Side-chain edits to a minibinder against a YbhB/YbcL family protein

The target is a YbhB/YbcL family Raf kinase inhibitor-like protein from Erwiniaceae.

Target sequence: MLSRVHTGLFAGLMLCSAGALAAPFTLHSTQFHNAGKLPVAMGGGGQCPGQNVSPQLSWSGAPANTKSYVLLIEDPQGANGLGMTHFLGYGIDSSRHQFAKGDLTGVVGYTPGTNGKNVQDYSGPCPPVNGDIHNYNFTLIATDYAPDALQKGLAREAVMSQLKGHVLASAGLVGQFIMPKK

Starting minibinder: MIIKLDDVELLIERQVGKNYFLYRFKHDLMTYFFVYNRKTDKVWQQGKDFDGRNLYEQIQKYKR

The predicted pose of the binder on its target:
């Protein structure tokens, strides 16, 4: 005898009540946690520690209408407390969701701005040998600019001025560079 | 520009060094940061589009 229950079963389908309507726009790294220690290899090299190797960065949750990103790396304690921009890159295509270690040199996947050391690329940490811990702030800005909209070589303030009215979201991450001891 | 604390979503308030306190916040569509140095009593801020010292003082006043 068939005893097949008529499955009017719609009951099990409860969606999560509060929708996160969109995933948050977040920036992270496989090499350090927020407020954690940065890899020594990030340091500028030469007389500075490290090999000028930019850290790995990944992001997710950008607004759907994002056309390109701006990436800033800044040390508010640099230049004797005046602040230092170590990297400014823009025109980062919306299809990109990460930079691998060392990707912020050689001008692949970004239009280079002029950083605070007057270099159109990544210039790694070189803090004084005095035991101070410097905080490097990474800011990723989602924009509606096409990747080729802004010319090469703009300084920080020029980029920020041109972003007015074009910012869709931003995300941040901070790491600490500790001068290695001998 | 003066940003009222009521118009801000404070995302992070965290000590990030012996004398340094990081504040990240969202206002409109942008997240910003500033850093308070308790040794010098100075604020360094990301860019010029807000008054980070004023916002720092609003945060401290609200906590009292």
């Amino acid at each position: 005898m068939l005893s097949r229950v008529h499955t009017g079963l719609f009951a099990g389908l409860m969606l999560c009540s509060a929708g996160a309507l969109a995933a948050p726009f977040t920036l992270h790294s496989t090499q350090f946690h927020n407020a954690g220690k940065l890899p020594v290899a990030m340091g500028g090299g030469g007389q500075c520690p490290g090999q000028n190797v930019s850290p790995q960065l990944s992001w997710s949750g950008a607004p759907a209408n994002t056309k390109s990103y701006v990436l800033l790396i800044e040390d508010p304690q640099g230049a004797n407390g005046l602040g230092m921009t170590h990297f400014l890159g823009y025109g980062i295509d919306s299809s990109r969701h990460q930079f691998a270690k060392g990707d912020l040199t050689g001008v692949v996947g970004y239009t280079p701005g002029t950083n605070g050391k007057n270099v159109q690329d990544y210039s790694g940490p070189c803090p004084p040998v005095n035991g101070d811990i410097h905080n490097y702030n990474f800011t990723l800005i989602a924009t509606d600019y096409a990747p080729d909209a802004l010319q090469k070589g703009l300084a920080r303030e020029a980029v920020m001025s041109q972003l007015k009215g074009h910012v869709l979201a931003s995300a941040g991450l901070v790491g600490q560079f500790i001068m290695p001891k001998k | 520009m003066i940003i009222k604390l009521d118009d801000v979503e404070l995302l992070i308030e965290r000590q990030v060094g012996k004398n340094y306190f990081l504040y990240r916040f969202k206002h409109d569509l942008m997240t910003y940061f500033f850093v308070y140095n308790r040794k010098t009593d100075k604020v360094w801020q990301q860019g010029k589009d807000f008054d980070g010292r004023n916002l720092y003082e609003q945060i401290q006043k609200y906590k009292r």

All structures and binding effects described here are computed predictions, not experimental findings.

The first step applies Y20W/F33W/D49E to the starting design. Binder Tyr20 packs against and hydrogen-bonds to target Gln77, Phe33 rests on target Pro76 and Asn137, and Asp49 has no steady partner. For this binder, the edits are predicted to hinder binding. The variant cannot be placed reliably on the target, perhaps because the tryptophans are too bulky, and the start remains the working design.

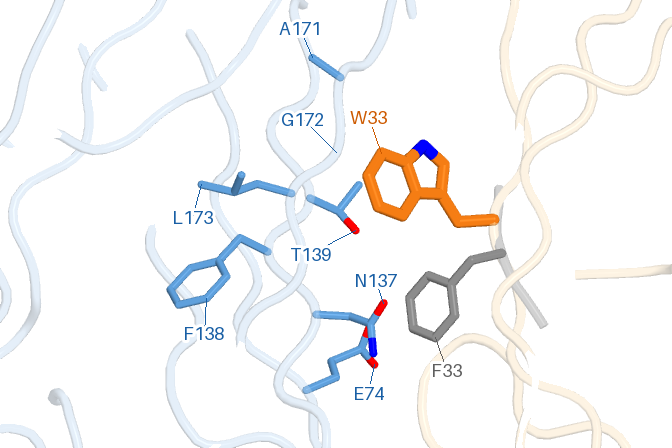
F33W overlaid on the earlier pose near target Asn137 and Gly172, with the old side chain gray, the new one orange and target residues blue. Here and below, any dashes link polar atoms that lie close in one sampled model; only those that persist from model to model count as bonds in the text.

W44Y alters the binder's fourth strand, where Trp44 lies against target Glu74, Pro76 and Gly83 and hydrogen-bonds to the Leu82 backbone. The prediction is a better binder, which becomes the working design. Tyr44 covers target Pro76, Gln77 and Gly81, while binder Gln46 gains packing against target Glu74 and Gly83, and binder Tyr20 a hydrogen bond to target Asp132. The smaller ring plausibly frees room for Gln46.

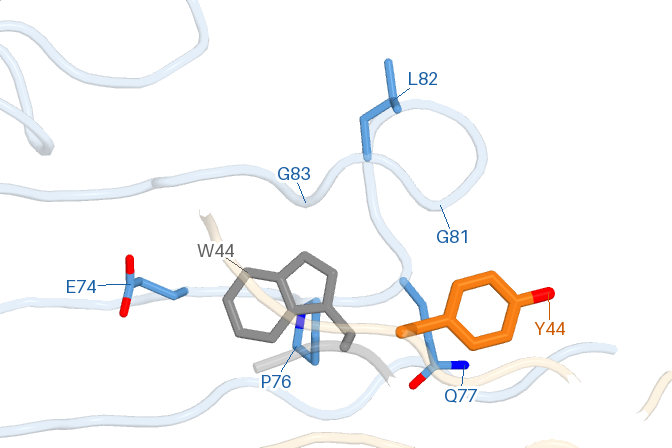
W44Y beside target Glu74, Pro76, Gln77 and Gly81.

Y32N/Y44L replaces that tyrosine on the target's Pro76 loop, along with third-strand Tyr32, which has no lasting target contact. The pair is expected to weaken binding greatly, and no dependable pose emerges. Leucine may cover the loop less well than a flat ring, or asparagine may destabilize the strand.

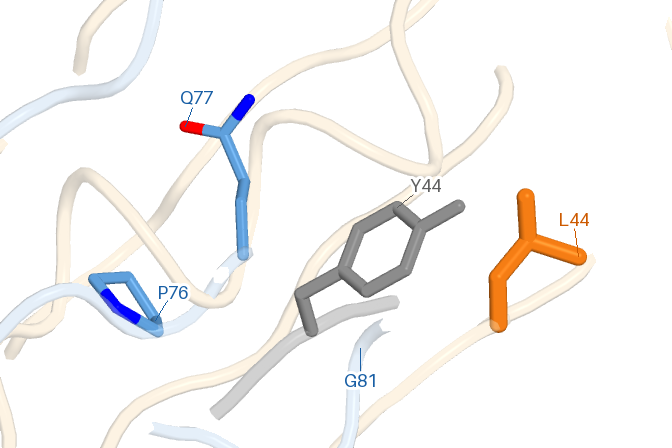
Y44L overlaid on the earlier pose, with target Pro76, Gln77 and Gly81.

M30F/Y44W/Q46N restores the tryptophan and edits two other binder residues. Met30 packs against target Ile141 and Val167, while Gln46 meets target Glu74, Gly83 and Arg156 and hydrogen-bonds to Thr85 and the Met84 backbone. In the model, the combination hinders binding severely and leaves the complex uncertain. Reversing W44Y probably contributes, but the three effects cannot be separated.

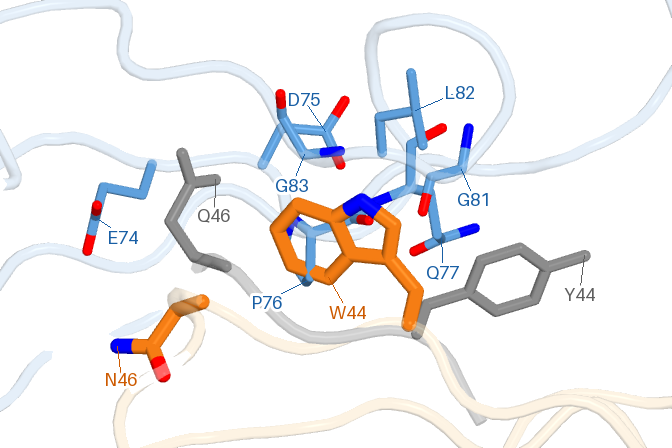
Q46N and Y44W overlaid on the earlier pose, around target Glu74, Pro76 and Gly83.

R14M/L22M edits the first two strands, where Arg14 grazes target Asn34 and Ala35 and Leu22 leans on target Val174. The computed change is about neutral and is not kept. Met22 packs against target Asn137 instead, and binder Lys26 gains a hydrogen bond to the backbone of target Ser170, suggesting an exchange of comparable contacts.

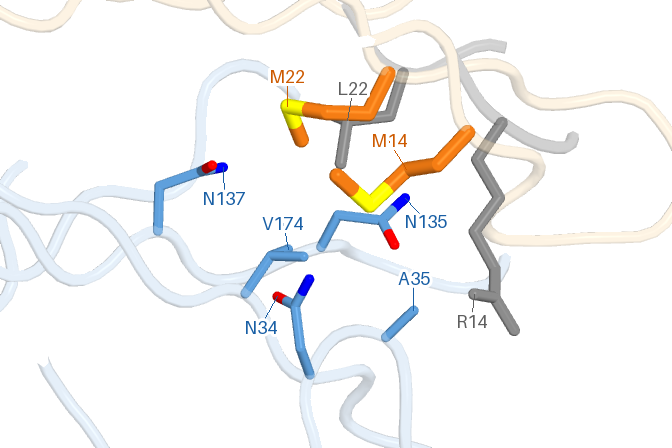
L22M and R14M with target Asn34, Ala35, Asn137 and Val174.

D49W replaces a loop aspartate that, in the working design, forms a salt bridge with target Arg156. The edit is expected to weaken binding sharply. No reliable pose is available, but the likely cost is the loss of the charge pair, possibly compounded by the bulk of the indole.

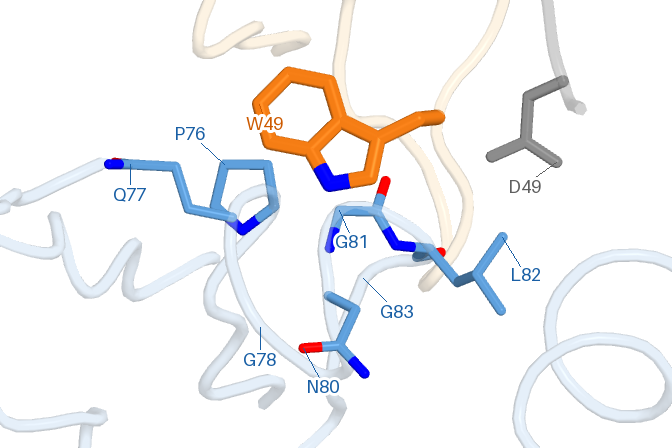
D49W overlaid on the earlier pose, near target Pro76, Gln77 and Leu82.

In I2K/Y20V, binder Ile2 has no steady target contact, whereas Tyr20 lies against target Gln77 and hydrogen-bonds to Asp132. For this binder, the pair hinders predicted binding. The new contacts are uncertain, though valine lacks both the reach and the hydroxyl of tyrosine, which may explain the decline.

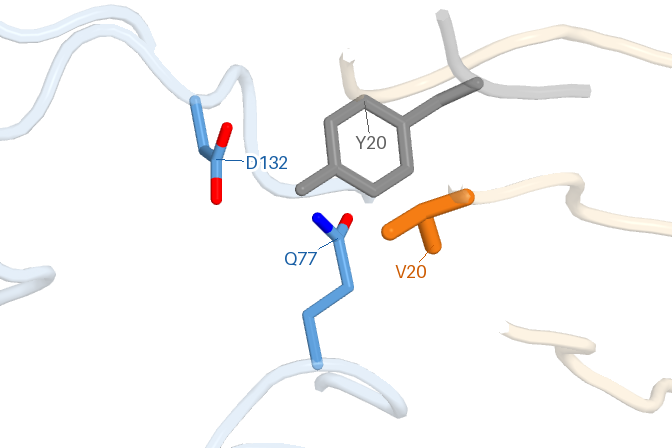
Y20V with target Gln77 and Asp132.

R24T/T31S/Y44Q spans three strands. Arg24 hydrogen-bonds to target Asn137, Thr31 bonds to target Ser170 through both backbone and side chain, and Tyr44 covers the target's Pro76 loop. The model indicates a much worse binder with no settled placement. Losing the ring is one plausible cause, and another is that serine favors a strand less than threonine does.

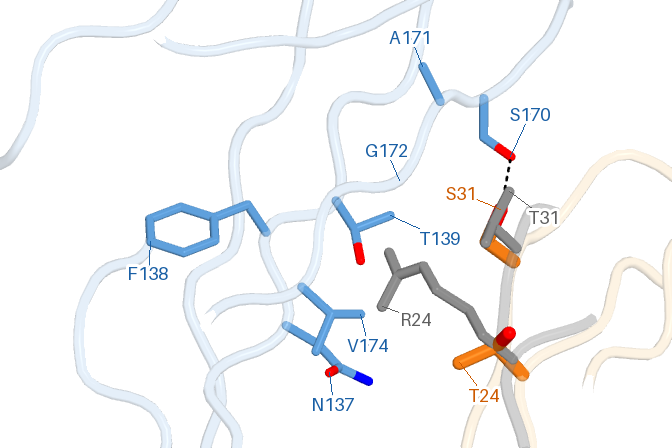
T31S and R24T near target Asn137, Ser170 and Gly172.

R14F/V35H changes two residues in only glancing contact, Arg14 with target Asn34 and Ala35, and Val35 with target Pro76, Gln77 and Asn135. The edits are expected to weaken binding greatly, and the pose is unresolved. Such light contacts do not explain the loss, although a larger, polar histidine may fit poorly in the valine's space.

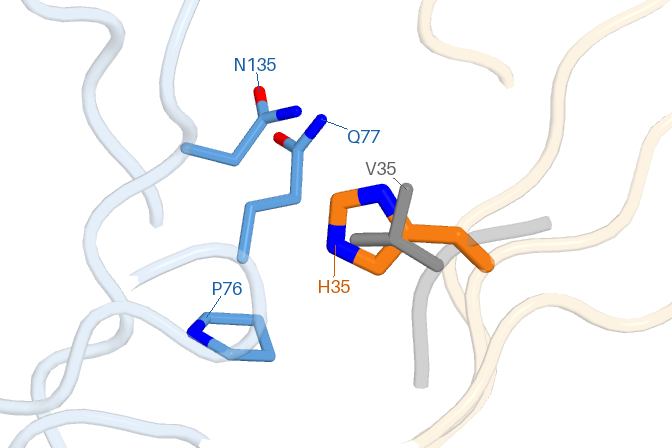
V35H with target Pro76, Gln77 and Asn135.

Q45L edits a loop glutamine that brushes target Pro76, Leu82 and Gly83. On its own, it is predicted to hinder binding. Leu45 still brushes the first two, so the contacts offer little explanation.

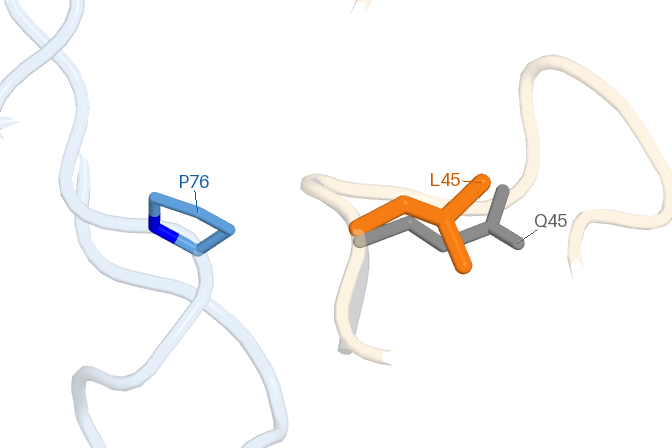
Q45L beside target Pro76.

R14N/Y20R replaces Arg14, at the fringe of target Asn34 and Ala35, and Tyr20, the partner of target Gln77 and Asp132. The computed result is a worse binder. Arg20 turns to target Ile133, packing against it and bonding to its backbone, and Asn14 only skims target Asn34. Binder Arg24 and Lys26 gain hydrogen bonds, but Phe33 leaves target Pro76. The new bonds apparently do not repay the lost contacts.

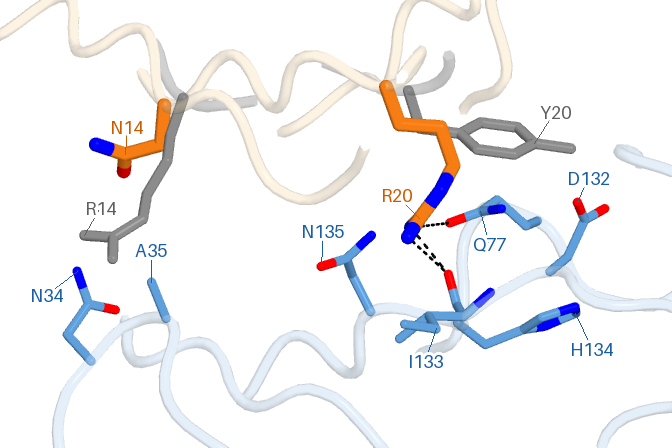
Y20R and R14N with target Asn34, Gln77, Asp132 and Ile133.

The next step is Q15P/R24Q/Q46S. Gln15 has no regular partner, Arg24 hydrogen-bonds to target Asn137, and Gln46 sits among target Glu74, Gly83, Met84, Thr85 and Arg156. The edits are expected to improve binding greatly, and all three enter the working design. Ser46 packs against target Glu74 and bonds through its backbone to target Arg156, while Gln24 makes only faint contacts and Pro15 no steady one. Binder Val16 trades its backbone bond to target Gln176 for packing, Lys26 bonds to the backbone of target Ser170, and Phe33 shifts from target Pro76 toward Gly172. The sheet seems to settle differently, and no single edit can take the credit.

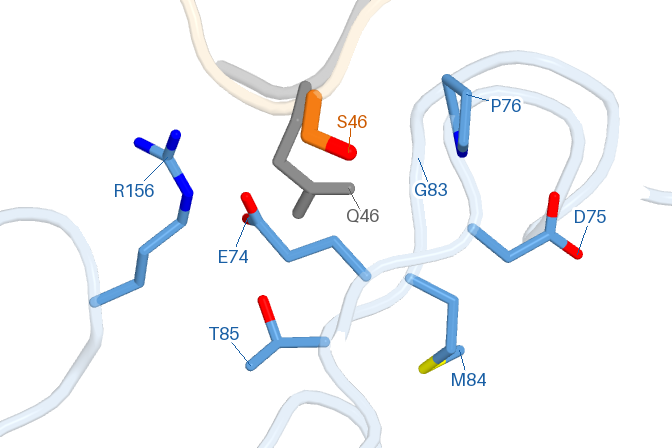
Q46S among target Glu74, Met84, Thr85 and Arg156.

F33I/S46N edits Phe33, now against target Asn137, Gly172 and Val174, and Ser46, beside target Glu74 and Arg156. For this binder, the pair is predicted to help binding, and it is carried forward. Ile33 bridges target Pro76 and Asn137. Asn46 keeps the backbone bond to target Arg156 and adds hydrogen bonds to target Glu74, Thr85 and the Met84 backbone. An amide both donates and accepts hydrogen bonds, which probably suits this polar pocket. Its earlier poor showing may therefore reflect the accompanying edits or the different background.

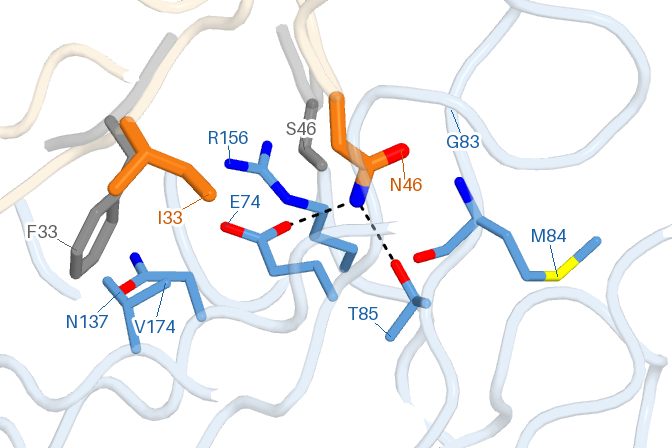
S46N and F33I with target Glu74, Thr85, Asn137 and Arg156.

L29G/I33F/N46L revisits both positions and also edits loop residue Leu29, which rests on target Val167 and bonds through its backbone to target Ser170. The prediction is a far worse binder. Leu46 packs in the pocket without hydrogen bonds, Phe33 meets target Val174 in place of Pro76, and Gly29 retains only a backbone pairing. Binder Met30 also loses target Ile141, and Thr31 a hydrogen bond to target Ser170. Both the polar pocket and the strand contact appear to loosen, despite some gains near target Ala35.

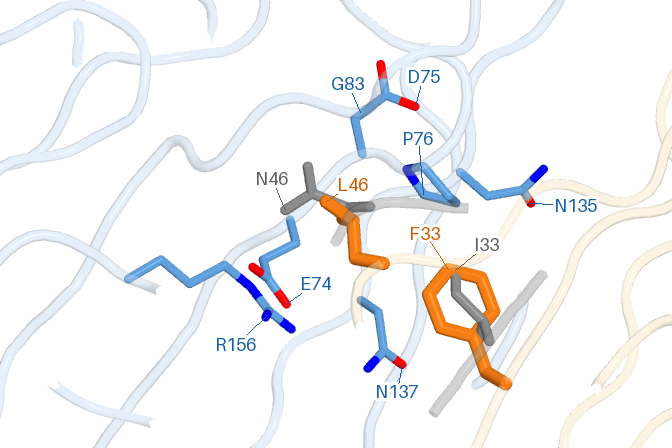
N46L and I33F with target Glu74, Pro76, Gly83 and Asn137.

In R14F/Y32H, Arg14 starts against target Ala35, and Tyr32 just reaches target Asn137 and Met160. The edits are expected to leave binding about as it is, and they are not retained. Phe14 keeps the alanine contact, His32 has no steady partner, and binder Lys26 loses its bond to target Ser170. This tolerance hints that V35H was the greater burden in R14F/V35H, although the background has since changed.

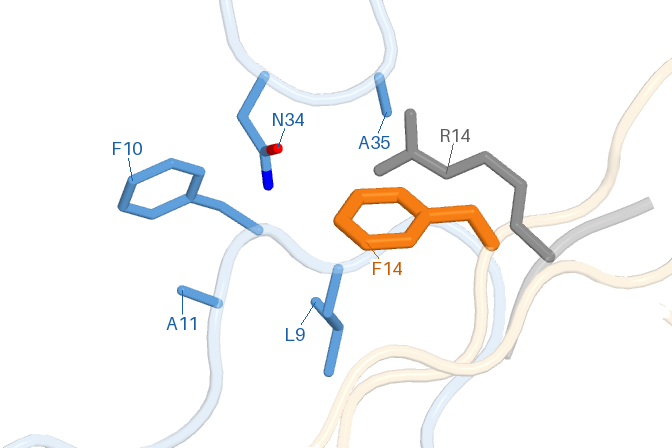
R14F near target Asn34 and Ala35.

L22P/Q45R replaces Leu22, which lies on target Asn135 and Val174, and Gln45, at the edge of the target's Pro76 loop. In the model, the pair strongly hinders binding. Pro22 keeps only target Asn135, Arg45 stays peripheral, and the binder's first strand rearranges its contacts. Proline lacks a backbone amide hydrogen and may disrupt pairing in the second strand, even though it is accepted at position 15.

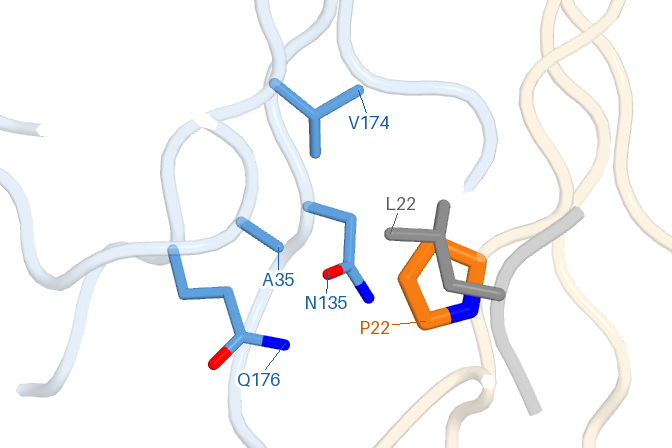
L22P with target Asn135, Val174 and Gln176.

L22V/Q45Y edits the same packed leucine and peripheral glutamine. The computed outcome is a worse binder. Val22 loses target Val174, and Tyr45 only grazes target Pro76. Binder Asn46 loses target Glu74 and Gly83, while binder Asp49 comes close to the like-charged Glu74. Valine may be too short, and the tyrosine may displace its own loop.

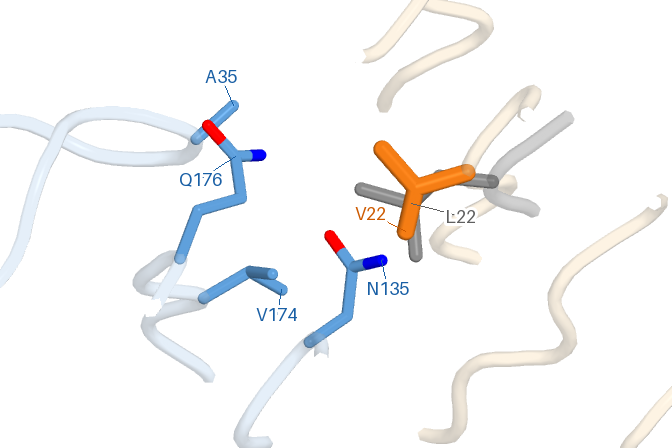
L22V with target Asn135 and Val174.

G17L/M30H/N46D changes Gly17, a loop residue just within reach of target Ile133; Met30, which lies on target Ile141, Met160 and Val167; and Asn46, bonded within the polar pocket. The edits are expected to weaken binding greatly, and no trustworthy pose results. Aspartate would plausibly be repelled by target Glu74, and histidine is likely a poor match for the hydrophobic patch.

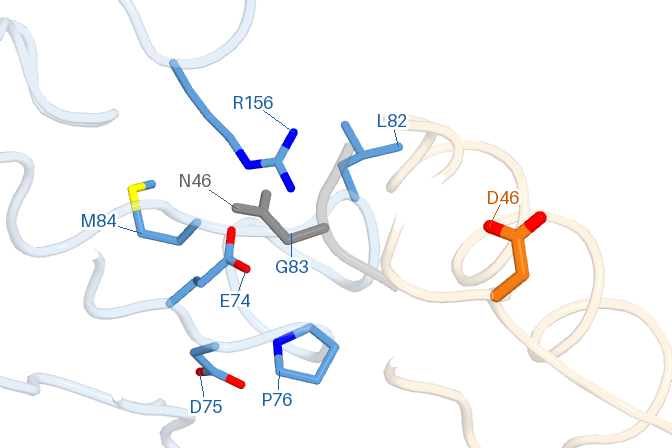
N46D overlaid on the earlier pose, among target Glu74, Met84 and Arg156.

The best design of the series carries Q15P/R24Q/F33I/W44Y/Q46N relative to the start. It is predicted to bind far better, with a confidently modelled interface.

Final sequence: MIIKLDDVELLIERPVGKNYFLYQFKHDLMTYIFVYNRKTDKVYQNGKDFDGRNLYEQIQKYKR

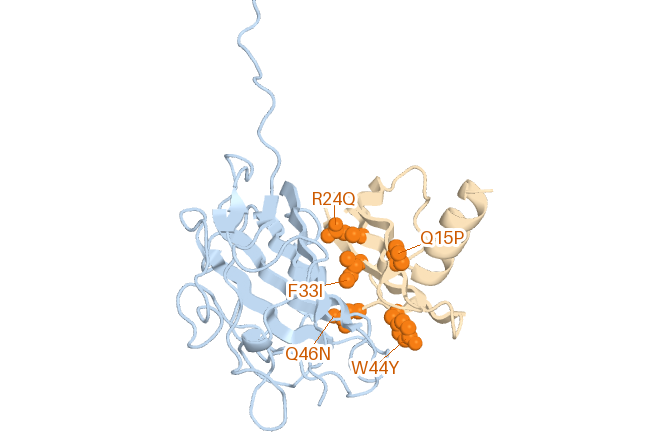
The final complex, with the target pale blue, the binder pale orange and side chains that differ from the start as orange spheres.

The predictions favor a binder sheet that combines polar anchors with closely fitted packing. At binder position 46 they favor a compact, neutral, polar side chain, with asparagine bonding to target Glu74, Met84 and Thr85. Single edits give the clearest support for Tyr44 over the target's Pro76 loop, Asp49 opposite target Arg156, and glutamine over leucine at position 45.

The other preferences are inferred from combined edits. Binder Leu29 and Met30 supply hydrophobic cover around target Val167, Thr31 hydrogen-bonds to target Ser170, and Tyr20 reaches target Asp132. Medium-sized aliphatic residues suit positions 22, 33 and 35, while position 14 appears fairly tolerant. The predictions argue against acidic or hydrophobic residues at 46, non-aromatic residues at 44, rings at 30 and 35, proline or a shorter side chain at 22, and tryptophan at 20, 33, 44 or 49.